# Tuning an antibody against a Burkholderia SnoaL-like protein

The target, a SnoaL-like domain-containing protein from Burkholderia: MDREQRDEASRRWIQAAAQTPEAQALIALGWQVVSPYGYSHASGWTIERCKIDGEWRTLLWKGLHIYDRFPDPEAAATHHADLTLDRS

The starting antibody Fv: VH: EVQLVESGGGVVQPGGSLRLSCVASGFTFSDYGMNWVRQAPGKGLEWVAFVSHGGFFKYYAESVRGRFTISRDDSKNTVFLQMDSLRPEDTAIYYCAKSLGEGGFYLGSAAFDHWGQGTLVTVSS VL: QSALTQPASVSGSPGQSITISCTGTTSDVGYLDFVSWYQQHPGKAPKAIIFDVSKRPSGISNRFSGSKFGNTASLTISGLQAEDEADYYCAALGSSRRLLFGGGTKVTVL

The predicted pose of the binder on its target:
Amino acid sequence: MDREQRDEASRRWIQAAAQTPEAQALIALGWQVVSPYGYSHASGWTIERCKIDGEWRTLLWKGLHIYDRFPDPEAAATHHADLTLDRS
Amino acid sequence: EVQLVESGGGVVQPGGSLRLSCVASGFTFSDYGMNWVRQAPGKGLEWVAFVSHGGFFKYYAESVRGRFTISRDDSKNTVFLQMDSLRPEDTAIYYCAKSLGEGGFYLGSAAFDHWGQGTLVTVSS
Amino acid sequence: QSALTQPASVSGSPGQSITISCTGTTSDVGYLDFVSWYQQHPGKAPKAIIFDVSKRPSGISNRFSGSKFGNTASLTISGLQAEDEADYYCAALGSSRRLLFGGGTKVTVL
Repeated sequence: MDREQRDEASRRWIQAAAQTPEAQALIALGWQVVSPYGYSHASGWTIERCKIDGEWRTLLWKGLHIYDRFPDPEAAATHHADLTLDRS
Repeated sequence: EVQLVESGGGVVQPGGSLRLSCVASGFTFSDYGMNWVRQAPGKGLEWVAFVSHGGFFKYYAESVRGRFTISRDDSKNTVFLQMDSLRPEDTAIYYCAKSLGEGGFYLGSAAFDHWGQGTLVTVSS
Repeated sequence: QSALTQPASVSGSPGQSITISCTGTTSDVGYLDFVSWYQQHPGKAPKAIIFDVSKRPSGISNRFSGSKFGNTASLTISGLQAEDEADYYCAALGSSRRLLFGGGTKVTVL
């Protein structure tokens, strides 16, 4: 696969993922869609999703460190917002 | 049925280079993280490297960081391990392993549900 | 040099239950519930038998069970059978995005 084909496929994949109500809520909280499976934030935090046997698992990462599990990305992003505001 | 087939192993002198390949079938390859795990003769398992779905993130064991590079080509259902500056302690069977969970940025579910048969790398002077 | 400590060997008679321990730290086994177990017969690739501490992949016998207390995970094999004779490895994802394997346990069926 050449770079152009890979880049186009990635854009379509990310664009589709960004259209969901979940992704729109995360974008409103300052998160960027990286793929259908996760989000990044300028603070260096990430939200990772993975699906096992039809069940989603959501992790919030602080850099290289697993911070905690959450039921969904919106819960993780909300908790992150509370933590980062408290550190100011 | 999931199948993983490694190739590219061989005998090389210290300081040399080798490129391993693992061709996957039986699942949607691009949705899963892929790993290399090695086993020195008569020894246990050691995780070596990980590449996330889509190739967004890559992580390495400290013992290989700076010398090994993992990559993937989703159009060919293939994951690679470029091994440079090889040392005798890199001698091992190298297994390709599929992360259990669909998606994820960091090791998926941190479990490996399917493994290849392995390819032998021997580094000897 | 590895991170996780397992006994070198465990043995039992057919029909017995045996338990293999896997001890780490608060930064790996005790960190989150990302502990897995692998069975490896001689000359074969490893096979996942437990993930997330206690869950079995499809096709794995319910004779295999897993648990964790503090920094120690355990694999129990009940109703021991000859085909259970193999090497067993635990693994845990640590807080530094590093997967750590135990040194392995040889199970012998007497």

Antibody residues are labeled HC (heavy chain) or LC (light chain) and numbered sequentially along each chain; unlabeled residues belong to the target.

The site centers on the target's strands, where hydrophobic Ile52, Leu59, Trp61 and Ile66 mix with charged Glu48, Arg57 and Arg69. It also takes in a loop carrying Tyr37 and a helix carrying Trp13. All structures and binding changes here are computed predictions, not measurements.

## Step 1: HC glycine 103 to glutamine

HC Gly103, in CDR-H3, only grazes Tyr37 and Arg49. Honestly, the glutamine mutant looks like a big step backward in predicted binding. It yields no reliable pose. Both neighboring residues hydrogen-bond to the target's backbone in the starting design, so this stretch may need glycine's small size or flexibility.

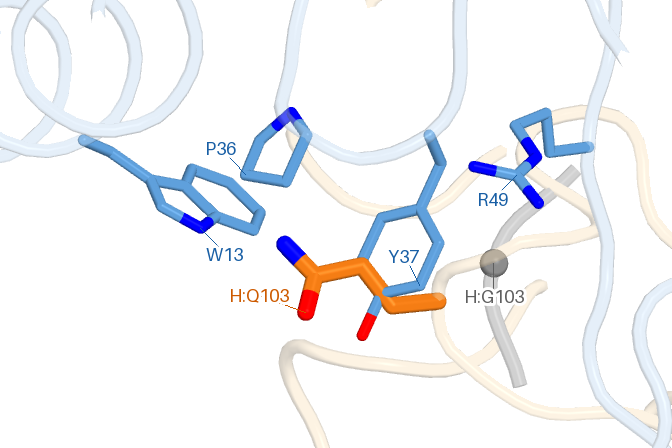
HC glycine 103 (gray) to glutamine (orange), overlaid on the earlier pose, with target Trp13, Pro36, Tyr37 and Arg49 in blue. Here and below, any dashes link polar atoms that lie close in one sampled model; only those that persist from model to model count as bonds in the text.

## Step 2: HC phenylalanine 105 to proline

In the same loop, HC Phe105 rests against Val34, Tyr37, Gly38 and Glu48, and its backbone hydrogen-bonds to Glu48. According to the prediction, the proline variant binds worse than the current lead, still the starting design. Proline touches only Glu48 and loses the hydrogen bond, probably because it has no backbone NH to donate.

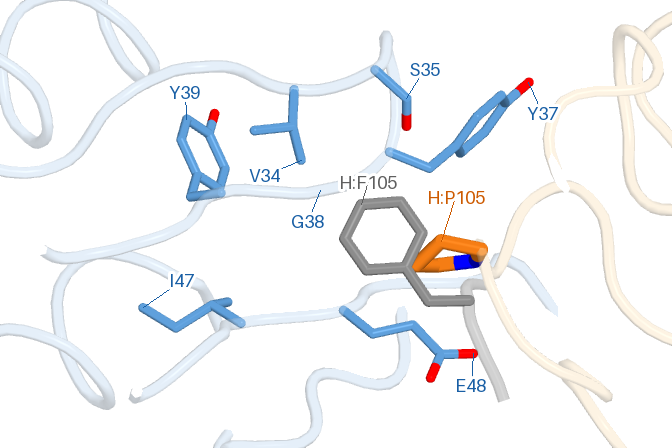
HC phenylalanine 105 to proline, with Val34, Tyr37, Gly38 and Glu48.

## Step 3: HC leucine 100 to threonine

HC Leu100 in CDR-H3 leans on Ile52. Here's my read on threonine: probably a large loss in predicted affinity. It makes no lasting target contact, and HC Ser109 also leaves Ile52. The shorter, more polar side chain seems unable to cover this hydrophobic spot.

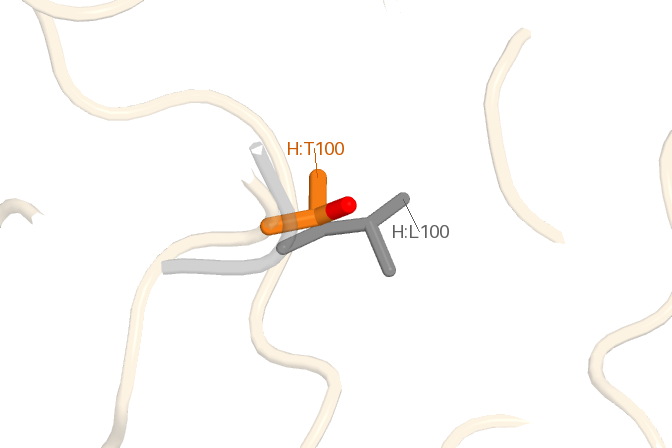
HC leucine 100 to threonine, with the old binder overlaid on the new pose.

## Step 4: LC leucine 93 to aspartate

This mutation puts a charge in CDR-L3, where LC Leu93 just brushes Ile66. The predicted hold on the target: neither tighter nor looser. Aspartate finds no steady partner, suggesting that this position contributes little. The current lead stays.

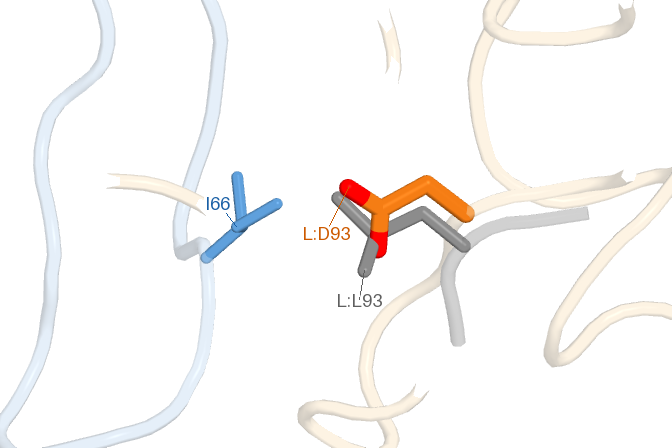
LC leucine 93 to aspartate, with Ile66.

## Step 5: HC glycine 104 to aspartate

HC Gly104 in CDR-H3 pairs backbone to backbone with Arg49. Honestly, the aspartate mutant looks like a wash in the prediction and is not kept. The pairing disappears and the new acid sits near the like-charged Glu48. Gains elsewhere, including a hydrogen bond from the HC Ser109 backbone to Arg57, may compensate.

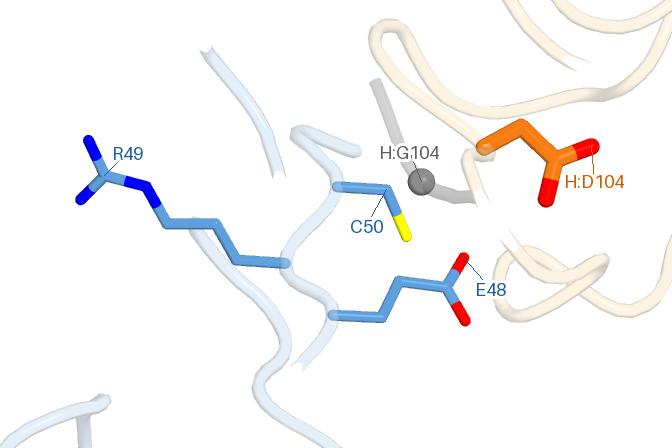
HC glycine 104 to aspartate, with Glu48, Arg49 and Cys50.

## Step 6: HC histidine 53 to glutamate

HC His53 in CDR-H2 hydrogen-bonds to Ser35 and lies against Tyr37. The glutamate variant is predicted to bind worse than the current lead. Both contacts survive, so they don't explain the drop. Losses elsewhere, such as HC Phe105 leaving Val34, may contribute.

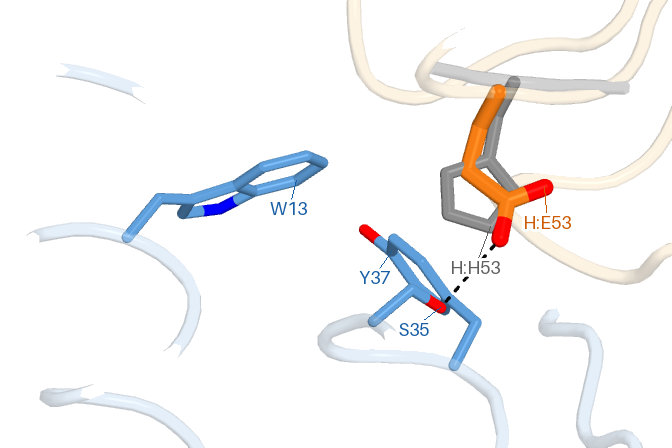
HC histidine 53 to glutamate, with Trp13, Ser35 and Tyr37.

## Step 7: LC aspartate 52 to tryptophan

LC Asp52 in CDR-L2 forms a salt bridge with Arg57. My read on tryptophan: probably a loss in computed affinity. The ring settles against Ile52 and Arg57 but offers no countercharge. That trade appears costly, even with a new salt bridge between LC Asp33 and Arg69.

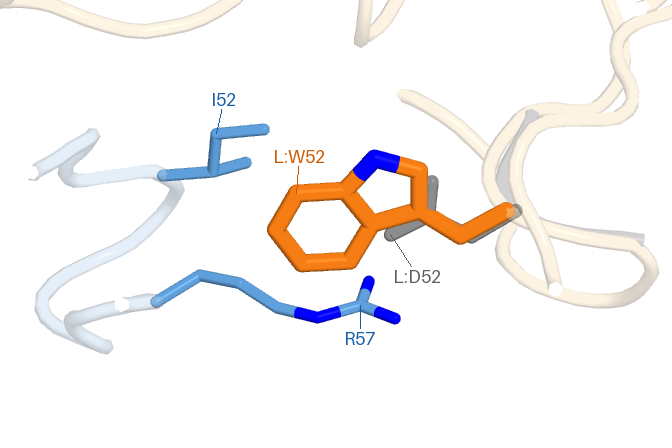
LC aspartate 52 to tryptophan, with Ile52 and Arg57.

## Step 8: HC phenylalanine 105 to isoleucine

A branched aliphatic side chain replaces the CDR-H3 phenylalanine that meets Val34, Tyr37, Gly38 and Glu48. The predicted hold: tighter, making this the current lead. HC Ile105 contacts Gly38, Thr46 and Glu48 and, unlike proline, keeps the backbone hydrogen bond to Glu48. HC Tyr106 now nestles against Thr46 too. A smaller hydrophobe with its backbone NH intact may seat the loop better.

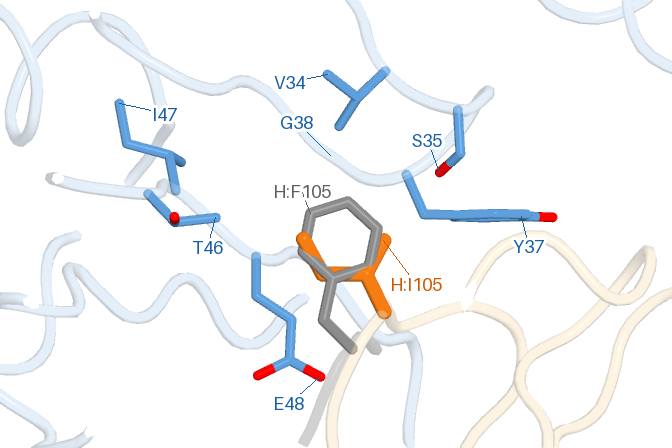
HC phenylalanine 105 to isoleucine, with Tyr37, Gly38, Thr46 and Glu48.

## Step 9: HC leucine 107 to alanine

HC Leu107 in CDR-H3 makes only glancing contact with Glu48. Honestly, the alanine mutant looks like a step backward in modeled binding. Alanine touches Leu59 and bonds to Glu48 through its backbone, but backbone hydrogen bonds from HC Gly108 to Glu48 and HC Ser109 to Arg57 vanish. Leucine may help maintain the loop's shape.

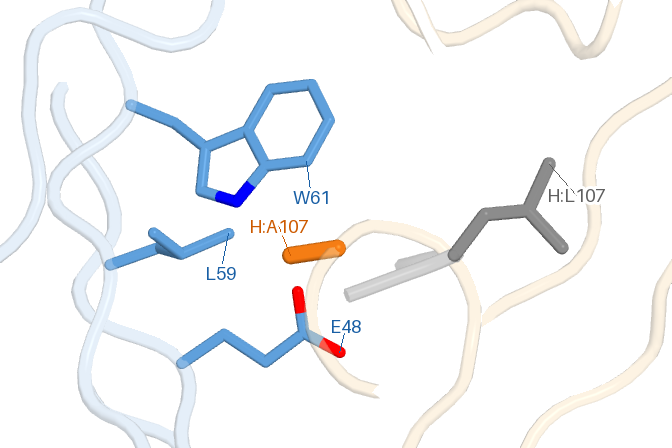
HC leucine 107 to alanine, with the old binder overlaid on the new pose near Glu48, Leu59 and Trp61.

## Step 10: HC glycine 54 to alanine

HC Gly54 in CDR-H2 skims Trp13. According to the prediction, the alanine variant binds about as well as the current lead, which stays. The added methyl meets Trp13 while HC Ile105 loses Thr46. There seems to be room for a small side chain, but little reward.

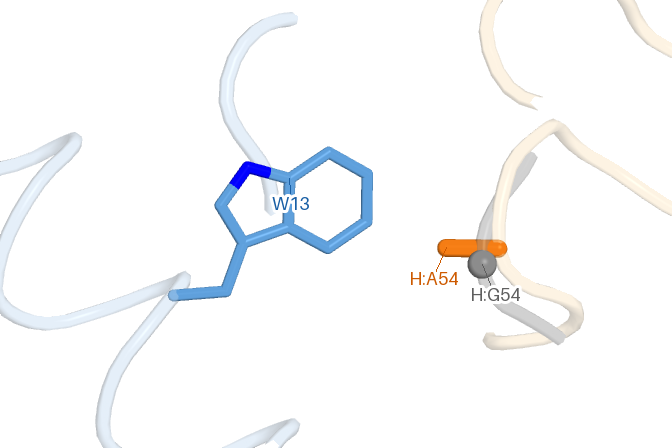
HC glycine 54 to alanine, with Trp13.

## Step 11: HC glycine 103 to isoleucine

In the current lead, HC Gly103 lightly touches Tyr37, Arg49 and Cys50. My read on isoleucine: probably a large loss in predicted affinity. No dependable bound arrangement emerges. Since polar glutamine fares likewise, bulk or backbone geometry is a likelier cause than polarity.

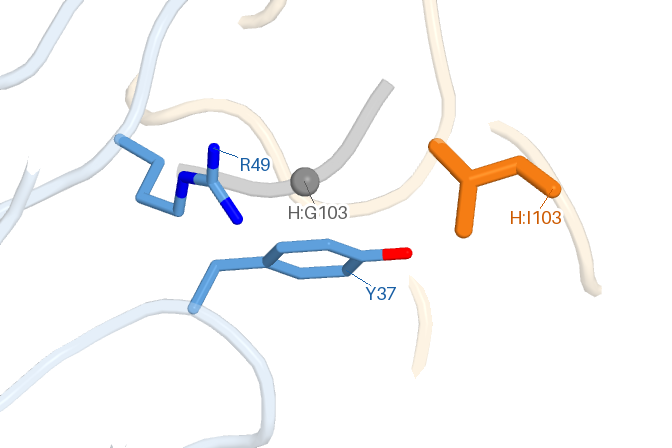
HC glycine 103 to isoleucine, with Tyr37 and Arg49.

## Step 12: LC leucine 32 to glutamate

An acid replaces LC Leu32, which sits against Ile66 from CDR-L1. The expected hold on the target: tighter, so this mutation joins HC Ile105 in the current lead. Glutamate retains the Ile66 contact, while HC His53 gains packing with Ser35, HC Asp73 with Arg6 and HC Glu102 with Tyr37. Negative charge may suit nearby Arg69, although no salt bridge appears at this stage.

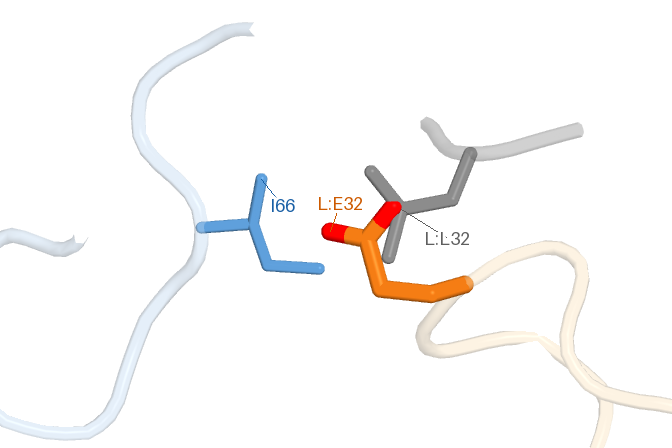
LC leucine 32 to glutamate, with Ile66.

## Step 13: HC leucine 100 to tyrosine

HC Leu100 still rests on Ile52. Honestly, the tyrosine mutant looks like a setback for predicted binding. It keeps Ile52 and adds packing and a hydrogen bond with Asp53, so the contacts don't account for the loss. Taken with threonine, this suggests a preference for leucine's shape and nonpolar character.

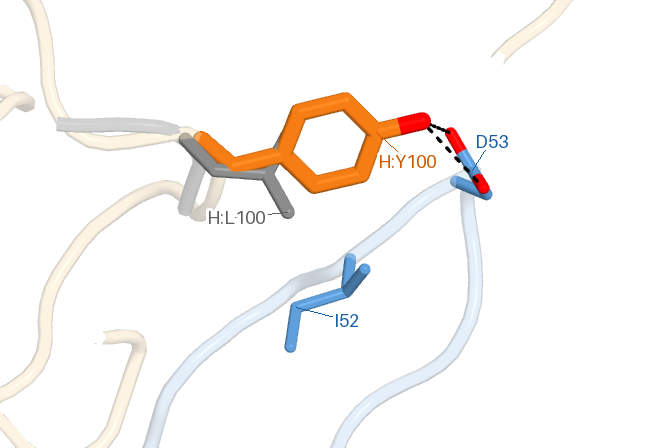
HC leucine 100 to tyrosine, with Ile52 and Asp53.

## Step 14: HC glycine 54 to phenylalanine

The backbone of HC Gly54 now hydrogen-bonds to Ser10. The prediction has the phenylalanine variant binding worse than the current lead. The ring reaches Trp13 and Pro36, but the Ser10 bond goes and HC Phe56 loses Trp13. Where alanine is tolerated, a large ring may displace its neighbor.

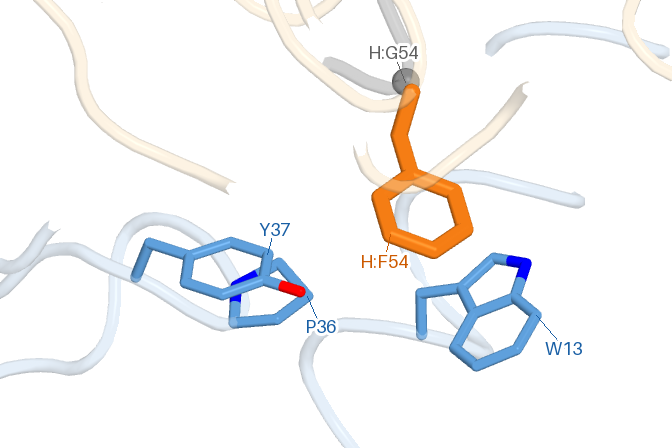
HC glycine 54 to phenylalanine, with Trp13, Pro36 and Tyr37.

## Step 15: HC alanine 111 to tyrosine

HC Ala111 in CDR-H3 has no consistent contact with the target. Here's my read on tyrosine: probably a gain in predicted affinity, and it is carried into the current lead. The ring reaches Ile52, while HC Tyr106 picks up Ile66 and HC Leu107 meets Cys50 and Leu59. Fuller coverage of the hydrophobic strand surface likely outweighs lost contacts such as LC Phe34 with Arg57.

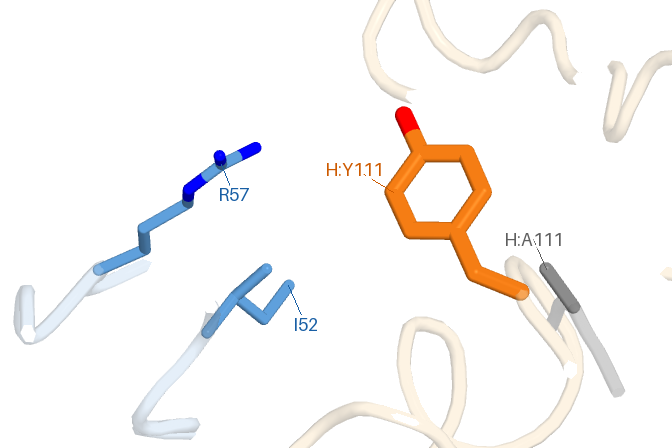
HC alanine 111 to tyrosine, with Ile52 and Arg57.

## Step 16: HC histidine 53 to tyrosine

A larger ring replaces HC His53, which hydrogen-bonds to Ser35 and presses against both it and Tyr37. The predicted hold: looser. Tyrosine keeps those contacts and adds Trp13, but HC Ser30 loses Trp13 and HC Phe56 loses Ser10 and Ile14. As with glutamate, keeping the local partners seems insufficient when surrounding contacts slip.

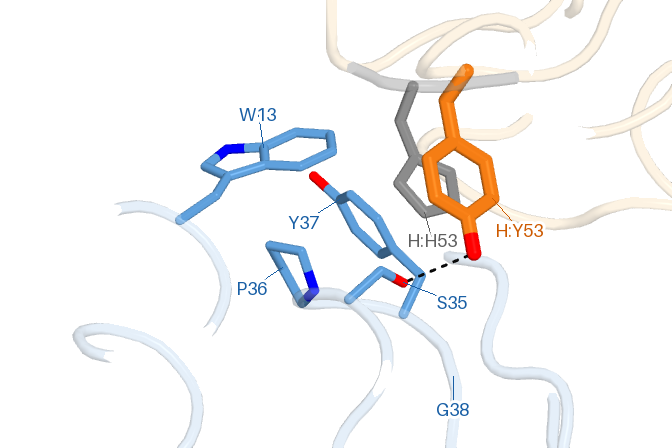
HC histidine 53 to tyrosine, with Trp13, Ser35 and Tyr37.

## What this target wants

The best design combines HC phenylalanine 105 to isoleucine, LC leucine 32 to glutamate and HC alanine 111 to tyrosine. It is predicted to bind far better than the start, with a confidently modeled interface.

Its sequence: VH: EVQLVESGGGVVQPGGSLRLSCVASGFTFSDYGMNWVRQAPGKGLEWVAFVSHGGFFKYYAESVRGRFTISRDDSKNTVFLQMDSLRPEDTAIYYCAKSLGEGGIYLGSAYFDHWGQGTLVTVSS VL: QSALTQPASVSGSPGQSITISCTGTTSDVGYEDFVSWYQQHPGKAPKAIIFDVSKRPSGISNRFSGSKFGNTASLTISGLQAEDEADYYCAALGSSRRLLFGGGTKVTVL

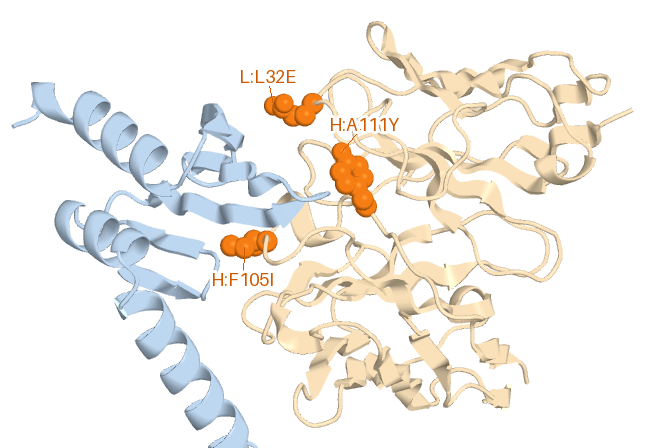
The final complex, with the target pale blue, the antibody pale orange and the mutated side chains as orange spheres.

The predictions favor a CDR-H3 whose backbone hydrogen-bonds to Glu48, Arg49 and Lys51, with glycine at HC 103 and isoleucine at HC 105. Around it, they reward hydrophobic coverage: HC Leu100 and HC Tyr111 on Ile52, HC Tyr106 on Trp61 and Ile66, and HC Leu107 on Cys50 and Leu59.

They also favor acids facing the target's arginines. In the final model, LC Asp52 forms a salt bridge with Arg57, as does LC Glu32 with Arg69. CDR-H2 does best with histidine at HC 53 against Ser35 and Tyr37, and a small residue at HC 54 that leaves HC Phe56 on the helix.

The predictions argue against added bulk at HC 103, proline at HC 105, a large ring at HC 54, shortened leucines at HC 100 or HC 107, and trading the Arg57 salt bridge for packing. Extra contacts at a mutated position do not ensure better predicted binding, so check what its neighbors lose.